Bacterial dihydrofolate reductase poses a mixed chemical problem: at this site, aromatic and aliphatic side chains lie among charged ones, so a binder has to cover greasy surface while leaving the nearby charges with water or a partner. The binder here is a helical miniprotein of 75 residues. Every structure and every verdict on binding comes from computation, not measurement.

Target sequence: MTVKISLIAAVAENGVIGKDNWMPWHIKSEFQYFKNTTMGRPIVMGRKSFEALGKPLPGRQNIVVTRDRNYKAAGVIVTHSVEDGIGIARDIAKKEGLDEIFIGGGSEIYKLSLPDADRLYLTEIHLKPEGDTYFPPFDRGDWKEIKREFHPKKEGETADYTITVLERKLPKG

Starting binder: MTVKEFLDSLSPEKRKELKEMVKDIMAFFIDALGPDEPMEDAYKEMADGFAAKLKSEGVSEDNVPKVFAILRKEL

The predicted pose of the binder on its target:
């Protein structure tokens, strides 16, 4: 059974994924989508993204990537390269009969994992916020869009959003 | 009032109180991303209370998230 490598991100119209997105984005139904999409599956993230959460995401095996070989954190598996993080995540998924692992960011981890990614779960947030962290550029010609679903904002939410799922096209040769 | 001016005006005790609120909000938010559904409303109520407290002290609505983010990084 092949275990897919999937990136999941909420991305503004201007490409911002930003470390200070929590309050400006405040979209409860998008958070529920993230939760439902990743639940029960291994998730790989960079140290900065993990520290921004402050604790492990419940119900998922958290794998943290850092070059700091002395880094330790309760409730997570610490790895020292994206390749090792993905490898451990795939081994866990295989043992548990799961067909997918998730890459949860941040920007550098997305950039390093994107060449190996099979699937992109990109939620387009219909805002152009200020921010200093961006989803890496990629050639959409290499990807087939398999899902697009527009969601108008609900009461108490700050923006409309569109759920997209892209799959990498098979090599022609 | 700038975000820096507000934060610099805080007594050590008040800054600690706000940081504890931020810590609690984050803990409840992350728990709401777990398998249990009811936790989502708790963090939102706490976030609204935090925002109201800052606004009552002269922080603009646009600056509330910036204050939150800075205090979060200090945890």
């Amino acid at each position: 059974m092949t275990v897919k490598i999937s990136l999941i991100a909420a991305v503004a119209e201007n490409g911002v994924i930003g470390k200070d997105n929590w309050m400006p984005w405040h979209i409860k139904s998008e958070f529920q989508y993230f939760k439902n999409t990743t639940m029960g599956r291994p998730i790989v993230m960079g140290r900065k993204s993990f520290e921004a959460l402050g604790k492990p995401l419940p119900g998922r095996q958290n794998i943290v990537v850092t070059r700091d070989r002395n880094y330790k954190a309760a409730g997570v598996i610490v790895t020292h390269s994206v390749e090792d993080g993905i490898g451990i995540a795939r081994d866990i998924a295989k043992k548990e009969g799961l067909d997918e692992i998730f890459i949860g960011g941040g920007s550098e981890i997305y950039k390093l994992s994107l060449p190996d990614a099979d699937r992109l779960y990109l939620t387009e947030i219909h805002l152009k916020p200020e921010g200093d962290t961006y989803f890496p550029p990629f050639d959409r010609g290499d990807w087939k869009e398999i899902k697009r679903e527009f969601h108008p904002k609900k009461e108490g939410e700050t923006a409309d959003y569109t759920i997209t799922v892209l799959e990498r096209k098979l090599p022609k040769g | 009032m700038t975000v820096k001016e507000f934060l610099d005006s805080l007594s050590p005790e008040k800054r600690k109180e706000l940081k504890e609120m931020v810590k609690d909000i984050m803990a409840f938010f992350i728990d709401a991303l777990g398998p249990d559904e009811p936790m989502e409303d708790a963090y939102k109520e706490m976030a609204d209370g935090f925002a109201a407290k800052l606004k009552s002290e002269g922080v603009s609505e646009d600056n509330v998230p910036k204050v939150f983010a800075i205090l979060r990084k200090e945890l």

Each trial changes the binder and is compared with the parent sequence, the best design up to that point.

Q: Is predicted binding preserved, improved, or reduced following G to I at position 34?

A: Greatly reduced. Binder G34 sits in the loop after helix 2 and makes a backbone hydrogen bond to target K35. With isoleucine, the binder cannot be placed reliably. A branched side chain may crowd the loop or resist a backbone shape that glycine adopts easily.

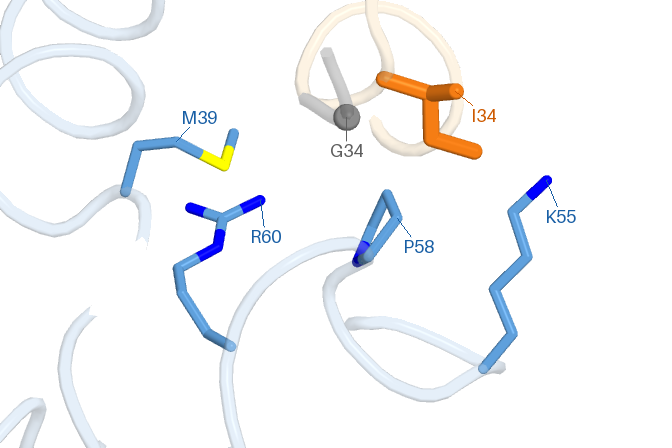
G to I at position 34, with the old residue gray, the new one orange, and target M39, K55, P58 and R60 blue. Here and below, any dashes link polar atoms that lie close in one sampled model; only those that persist from model to model count as bonds in the text.

Q: Is I to A at position 30, together with D to A at position 31, favourable or unfavourable for binding?

A: Strongly unfavourable, as modelled. In helix 2, binder I30 rests against target L53, K55 and L57, while binder D31 forms a salt bridge with that lysine. The variant has no dependable bound structure. Hydrophobic bulk and a charge disappear together, so neither change can be singled out.

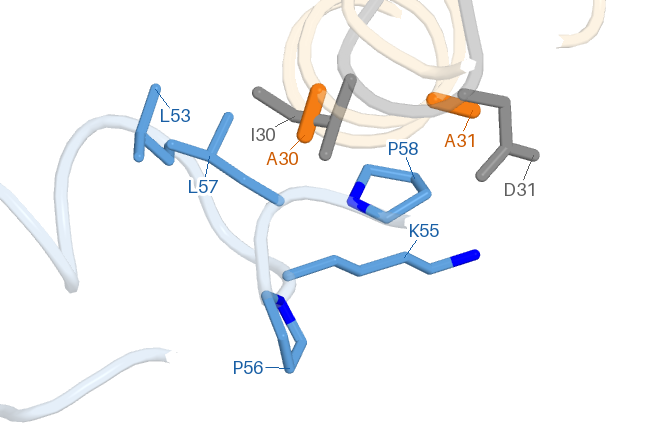
I to A at position 30 and D to A at position 31, beside target L53, K55 and L57.

Q: Would G to D at position 34 strengthen the binder's grip?

A: No, the predicted grip is far weaker. No credible complex emerges, so the fate of the hydrogen bond to target K35 is unknown. Aspartate might seem suited to target K35 and R60, but any attraction apparently fails to repay the loss of glycine.

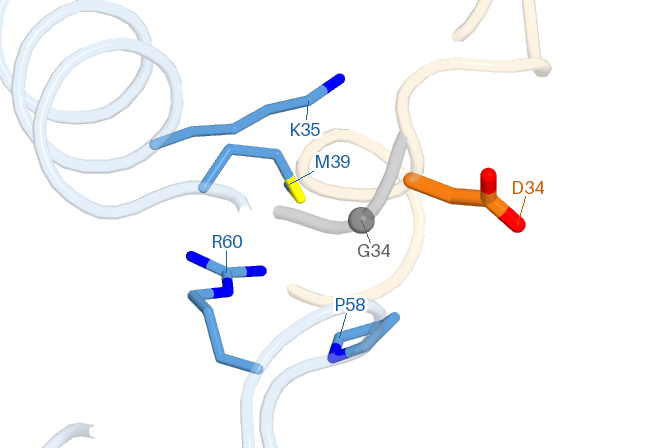
G to D at position 34, near target K35, M39, P58 and R60.

Q: Is binding lost with G to Y at position 34?

A: Yes, predicted binding declines steeply. The parent's loop bonds to target K35, whereas the variant's placement is uncertain. Branched, acidic and aromatic replacements all fare badly, which suggests a limit set by space or backbone shape.

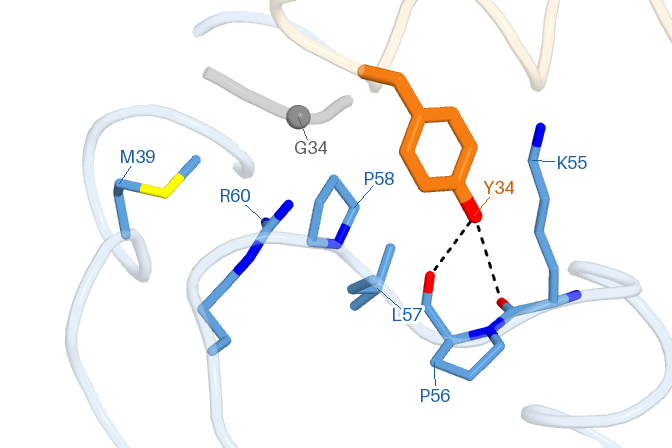
G to Y at position 34, with target M39, K55, P58 and R60.

Q: Does F to Y at position 29, combined with I to A at position 30, impair binding?

A: Yes, computed binding is severely impaired. In the parent's helix 2, F29 meets target F31 and I30 meets target L53, K55 and L57. The variant yields no trustworthy contacts. Burying tyrosine's hydroxyl could be costly, but this trial cannot separate the two changes.

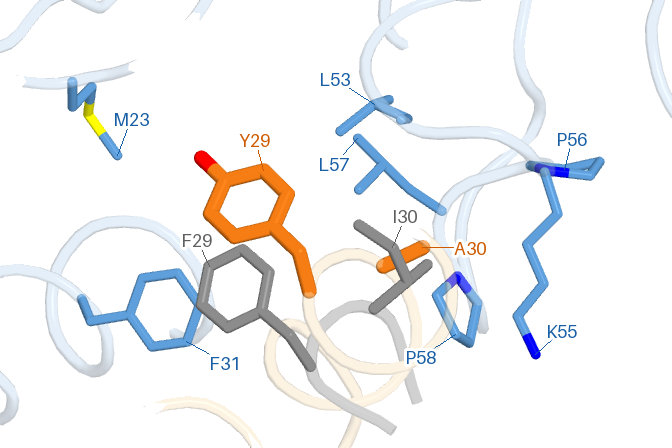
F to Y at position 29 and I to A at position 30, with target F31, L53, K55 and L57.

Q: Does L to E at position 33 weaken the interaction?

A: Yes, the modelled interaction weakens greatly. Binder L33, at the end of helix 2, nestles against target F31 and L57 and makes a backbone hydrogen bond to target R60. Glutamate leaves no reliable arrangement, probably because a carboxylate would have to shed water among nonpolar neighbours.

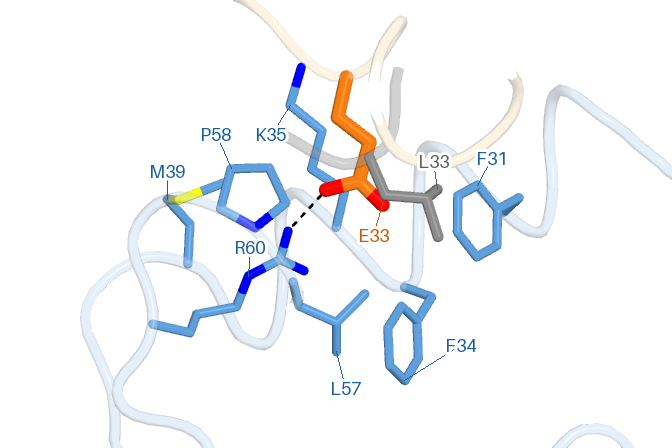
L to E at position 33, among target F31, F34, L57 and R60.

Q: Is predicted binding preserved, improved, or reduced following M to K at position 26 and F to K at position 29?

A: Reduced by a wide margin. These helix 2 residues cover target L53 and F31 respectively, and with two lysines the binder finds no convincing position. Charge on a greasy patch is a likely cause, though each change's share is unknown. The starting design remains the parent sequence.

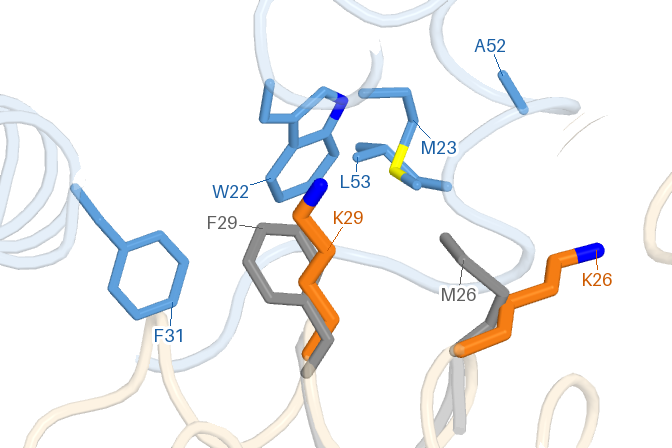
M to K at position 26 and F to K at position 29, near target W22, F31 and L53.

Q: Is A to Y at position 47, together with K to L at position 66, favourable or unfavourable for binding?

A: Favourable, by prediction. Neither old residue touches the target consistently. Now Y47 in binder helix 3 lies against target H26, and L66 in helix 4 against target P24, each giving a ring a plausible packing partner.

Elsewhere, binder M26 reaches target W22, binder E40 forms a salt bridge with target K35, and binder Y43 hydrogen bonds to target H26. Binder P65 and A69 let go of target M23 and D20. The credit belongs to the pair, and both changes enter the parent sequence.

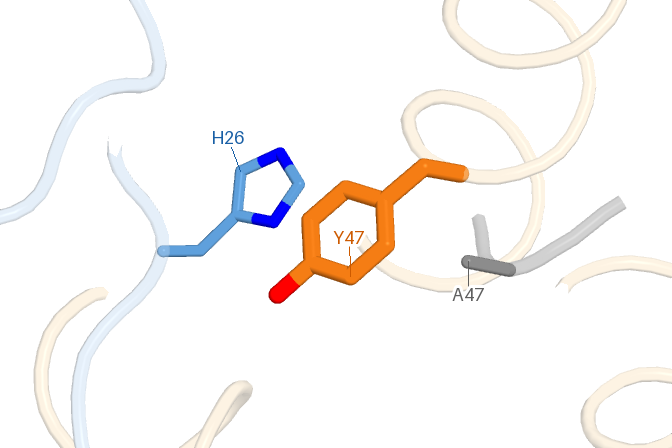
A to Y at position 47, beside target H26.

Q: Would K to E at position 73 strengthen the binder's grip?

A: No, it is expected to weaken the grip drastically. Binder K73 in helix 4 touches target D20 and forms a salt bridge with it. The variant cannot be positioned with confidence, plausibly because attraction gives way to repulsion between two acids.

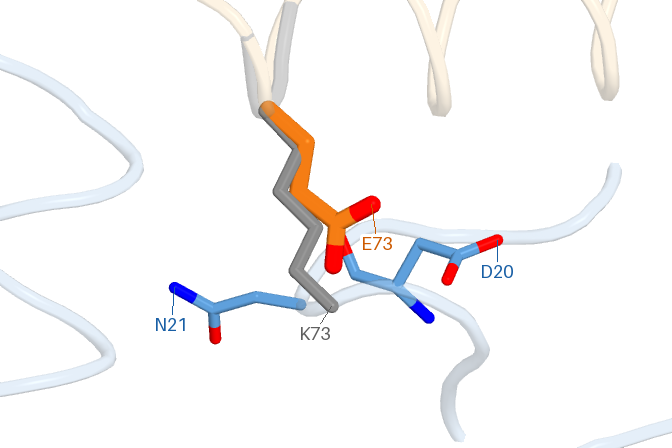
K to E at position 73, overlaid on the parent's pose near target D20 and N21.

Q: Is binding lost with I to A at position 30 alone?

A: No, there is a large predicted gain. Binder I30 contacts target L53 and K55 in this parent, and alanine keeps only the lysine. Binder F29 now reaches target L53, while binder R72 loses a hydrogen bond to the backbone of target A52. The smaller side chain may let helix 2 settle more comfortably.

This casts suspicion on the changes at positions 31 and 29 in the earlier pairs, although those trials had a different parent. A30 is carried forward.

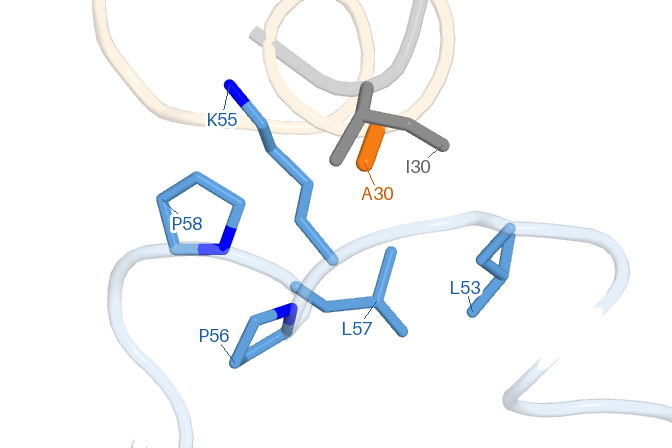
I to A at position 30, with target L53, K55 and L57.

Q: Does G to K at position 34 impair binding?

A: Yes, predicted binding is badly impaired. In this parent, G34 only grazes target K35, M39, P58 and R60, yet lysine leaves the complex ill defined. Nearby positive charges may add a penalty, but lost room or flexibility better fits all the replacements so far.

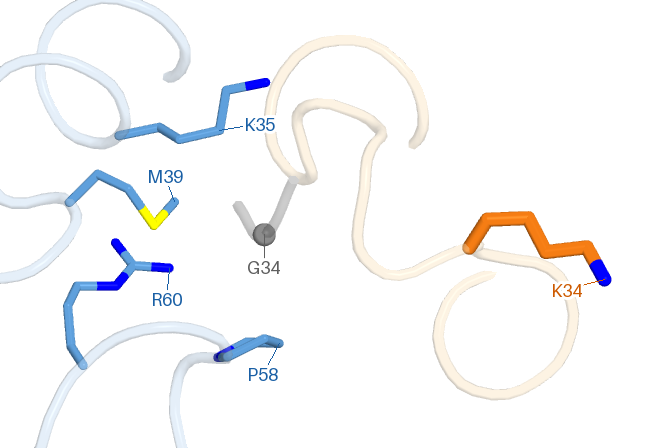
G to K at position 34, overlaid on the parent's pose by target K35, M39, P58 and R60.

Q: Does L to R at position 33 weaken the interaction?

A: Yes, the computed interaction is much weaker. Binder L33 lies among target F31, F34 and L57, with a backbone hydrogen bond to target R60. Arginine gives no dependable fit. Since either charge does poorly, this pocket appears to need a nonpolar occupant.

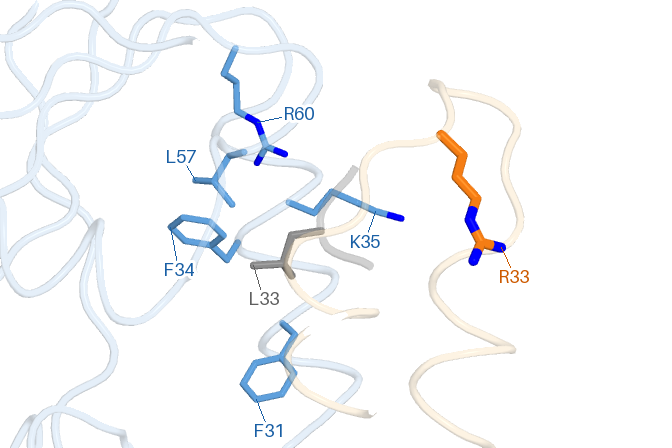
L to R at position 33, overlaid on the parent's pose among target F31, F34, L57 and R60.

Q: Is predicted binding preserved, improved, or reduced following K to R at position 73?

A: Reduced. Arginine still touches target D20 but lacks the salt bridge that lysine makes. The charge is unchanged, so the reach and shape of the charged group seem to matter too.

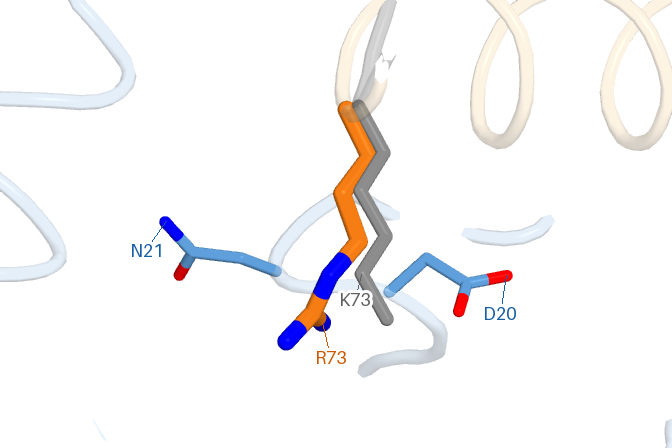
K to R at position 73, beside target D20 and N21.

Q: Is K to F at position 44 favourable or unfavourable for binding?

A: Favourable, as modelled. Binder K44 in helix 3 leans on target K28, whereas phenylalanine spans target H26, K28 and F31. The ring probably helps by adding packing surface and removing a positive charge from beside another. Binder A30, D31 and A32 also gain packing against target L53, K55 and F31 respectively. F44 joins the parent sequence.

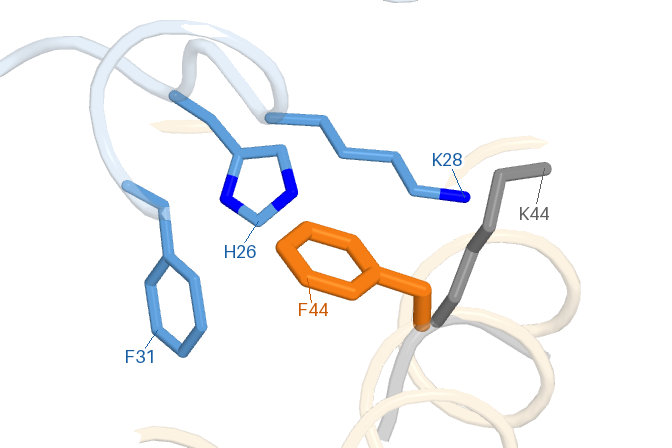
K to F at position 44, with target H26, K28 and F31.

Q: Would Y to E at position 47 strengthen the binder's grip?

A: No, the predicted grip weakens sharply. Glutamate keeps tyrosine's contact with target H26 and even adds a hydrogen bond to it. However, the binder shifts, and its A30, D31 and P35 lose packing against target L53, K55 and M39 respectively. The broad ring may help seat the whole binder in a way that the new bond cannot.

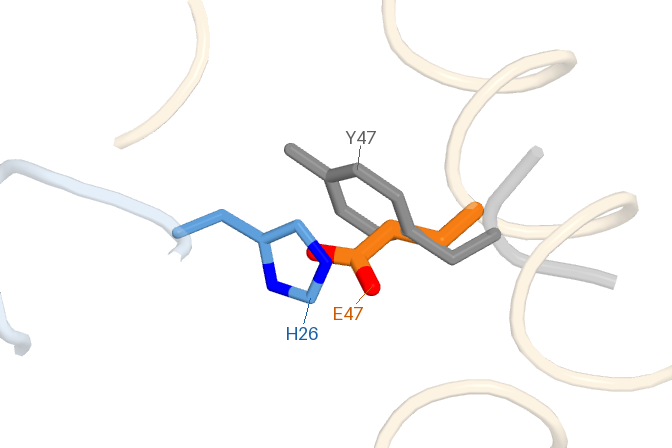
Y to E at position 47, beside target H26.

Q: Is binding lost with A to P at position 32?

A: Yes, computed binding falls a long way. Binder A32 touches target F31 and makes a backbone hydrogen bond to target K35. With proline, no bound arrangement is convincing. Proline lacks the amide hydrogen that a helix relies on, so it probably distorts helix 2.

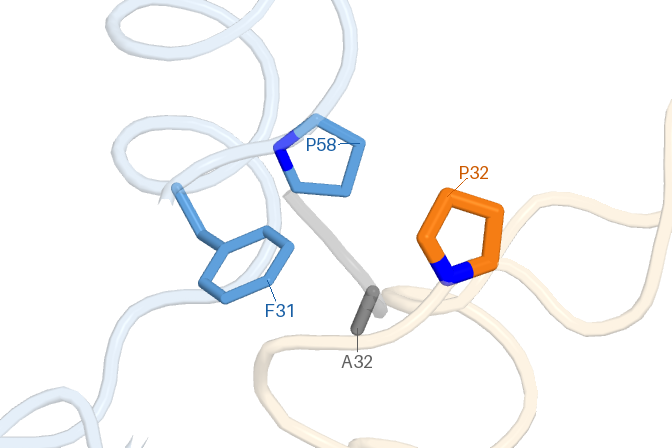
A to P at position 32, overlaid on the parent's pose near target F31 and P58.

Q: Does G to A at position 34 impair binding?

A: Yes, predicted binding is impaired. Alanine retains the backbone hydrogen bond to target K35 and adds contact with target P58. Binder L33 also reaches target K35, and binder R72 bonds to the backbone of target N21. In exchange, binder A30, E61 and P65 lose packing against target L53, G156 and H26 respectively. Even a methyl group seems to disturb the wider fit, so glycine stays.

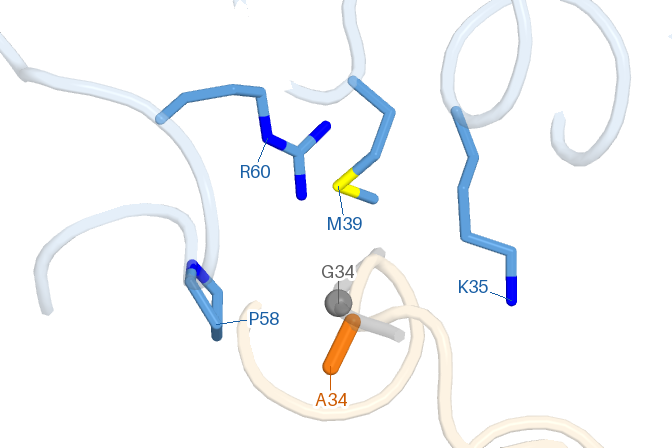
G to A at position 34, with target K35, M39, P58 and R60.

The best design carries A30, F44, Y47 and L66, and is predicted to bind far better than the start.

Final binder: MTVKEFLDSLSPEKRKELKEMVKDIMAFFADALGPDEPMEDAYFEMYDGFAAKLKSEGVSEDNVPLVFAILRKEL

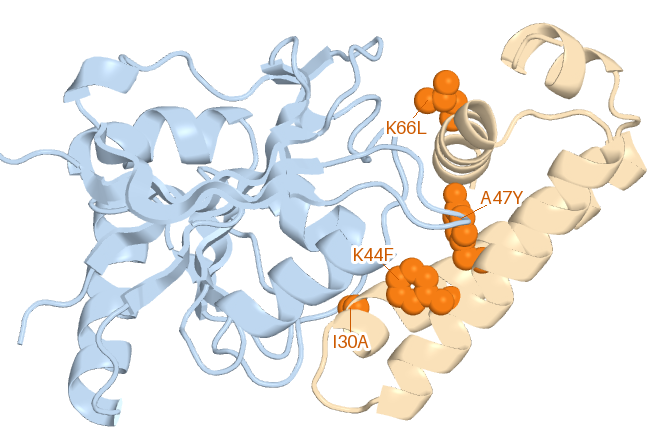
The final complex, with the target pale blue, the binder pale orange, and side chains that differ from the start as orange spheres.

For this target, the predictions favour a nonpolar face on binder helix 2, with M26, F29 and L33 covering target W22, F31, F34, L53 and L57. They prefer a small alanine at position 30 and glycine at position 34. On helix 3 they favour aromatic rings at positions 44 and 47, around target H26. Binder L66 adds packing against target P24, though it is never tested alone.

Around this core, the preferred design pairs binder K73 with target D20, and binder D31 and E40 with target K55 and K35. Of these binder residues, only K73 is tested singly, and it outperforms even arginine. The predictions argue against charges on the hydrophobic face, proline at position 32, glutamate at position 47 or 73, and every side chain tried at position 34.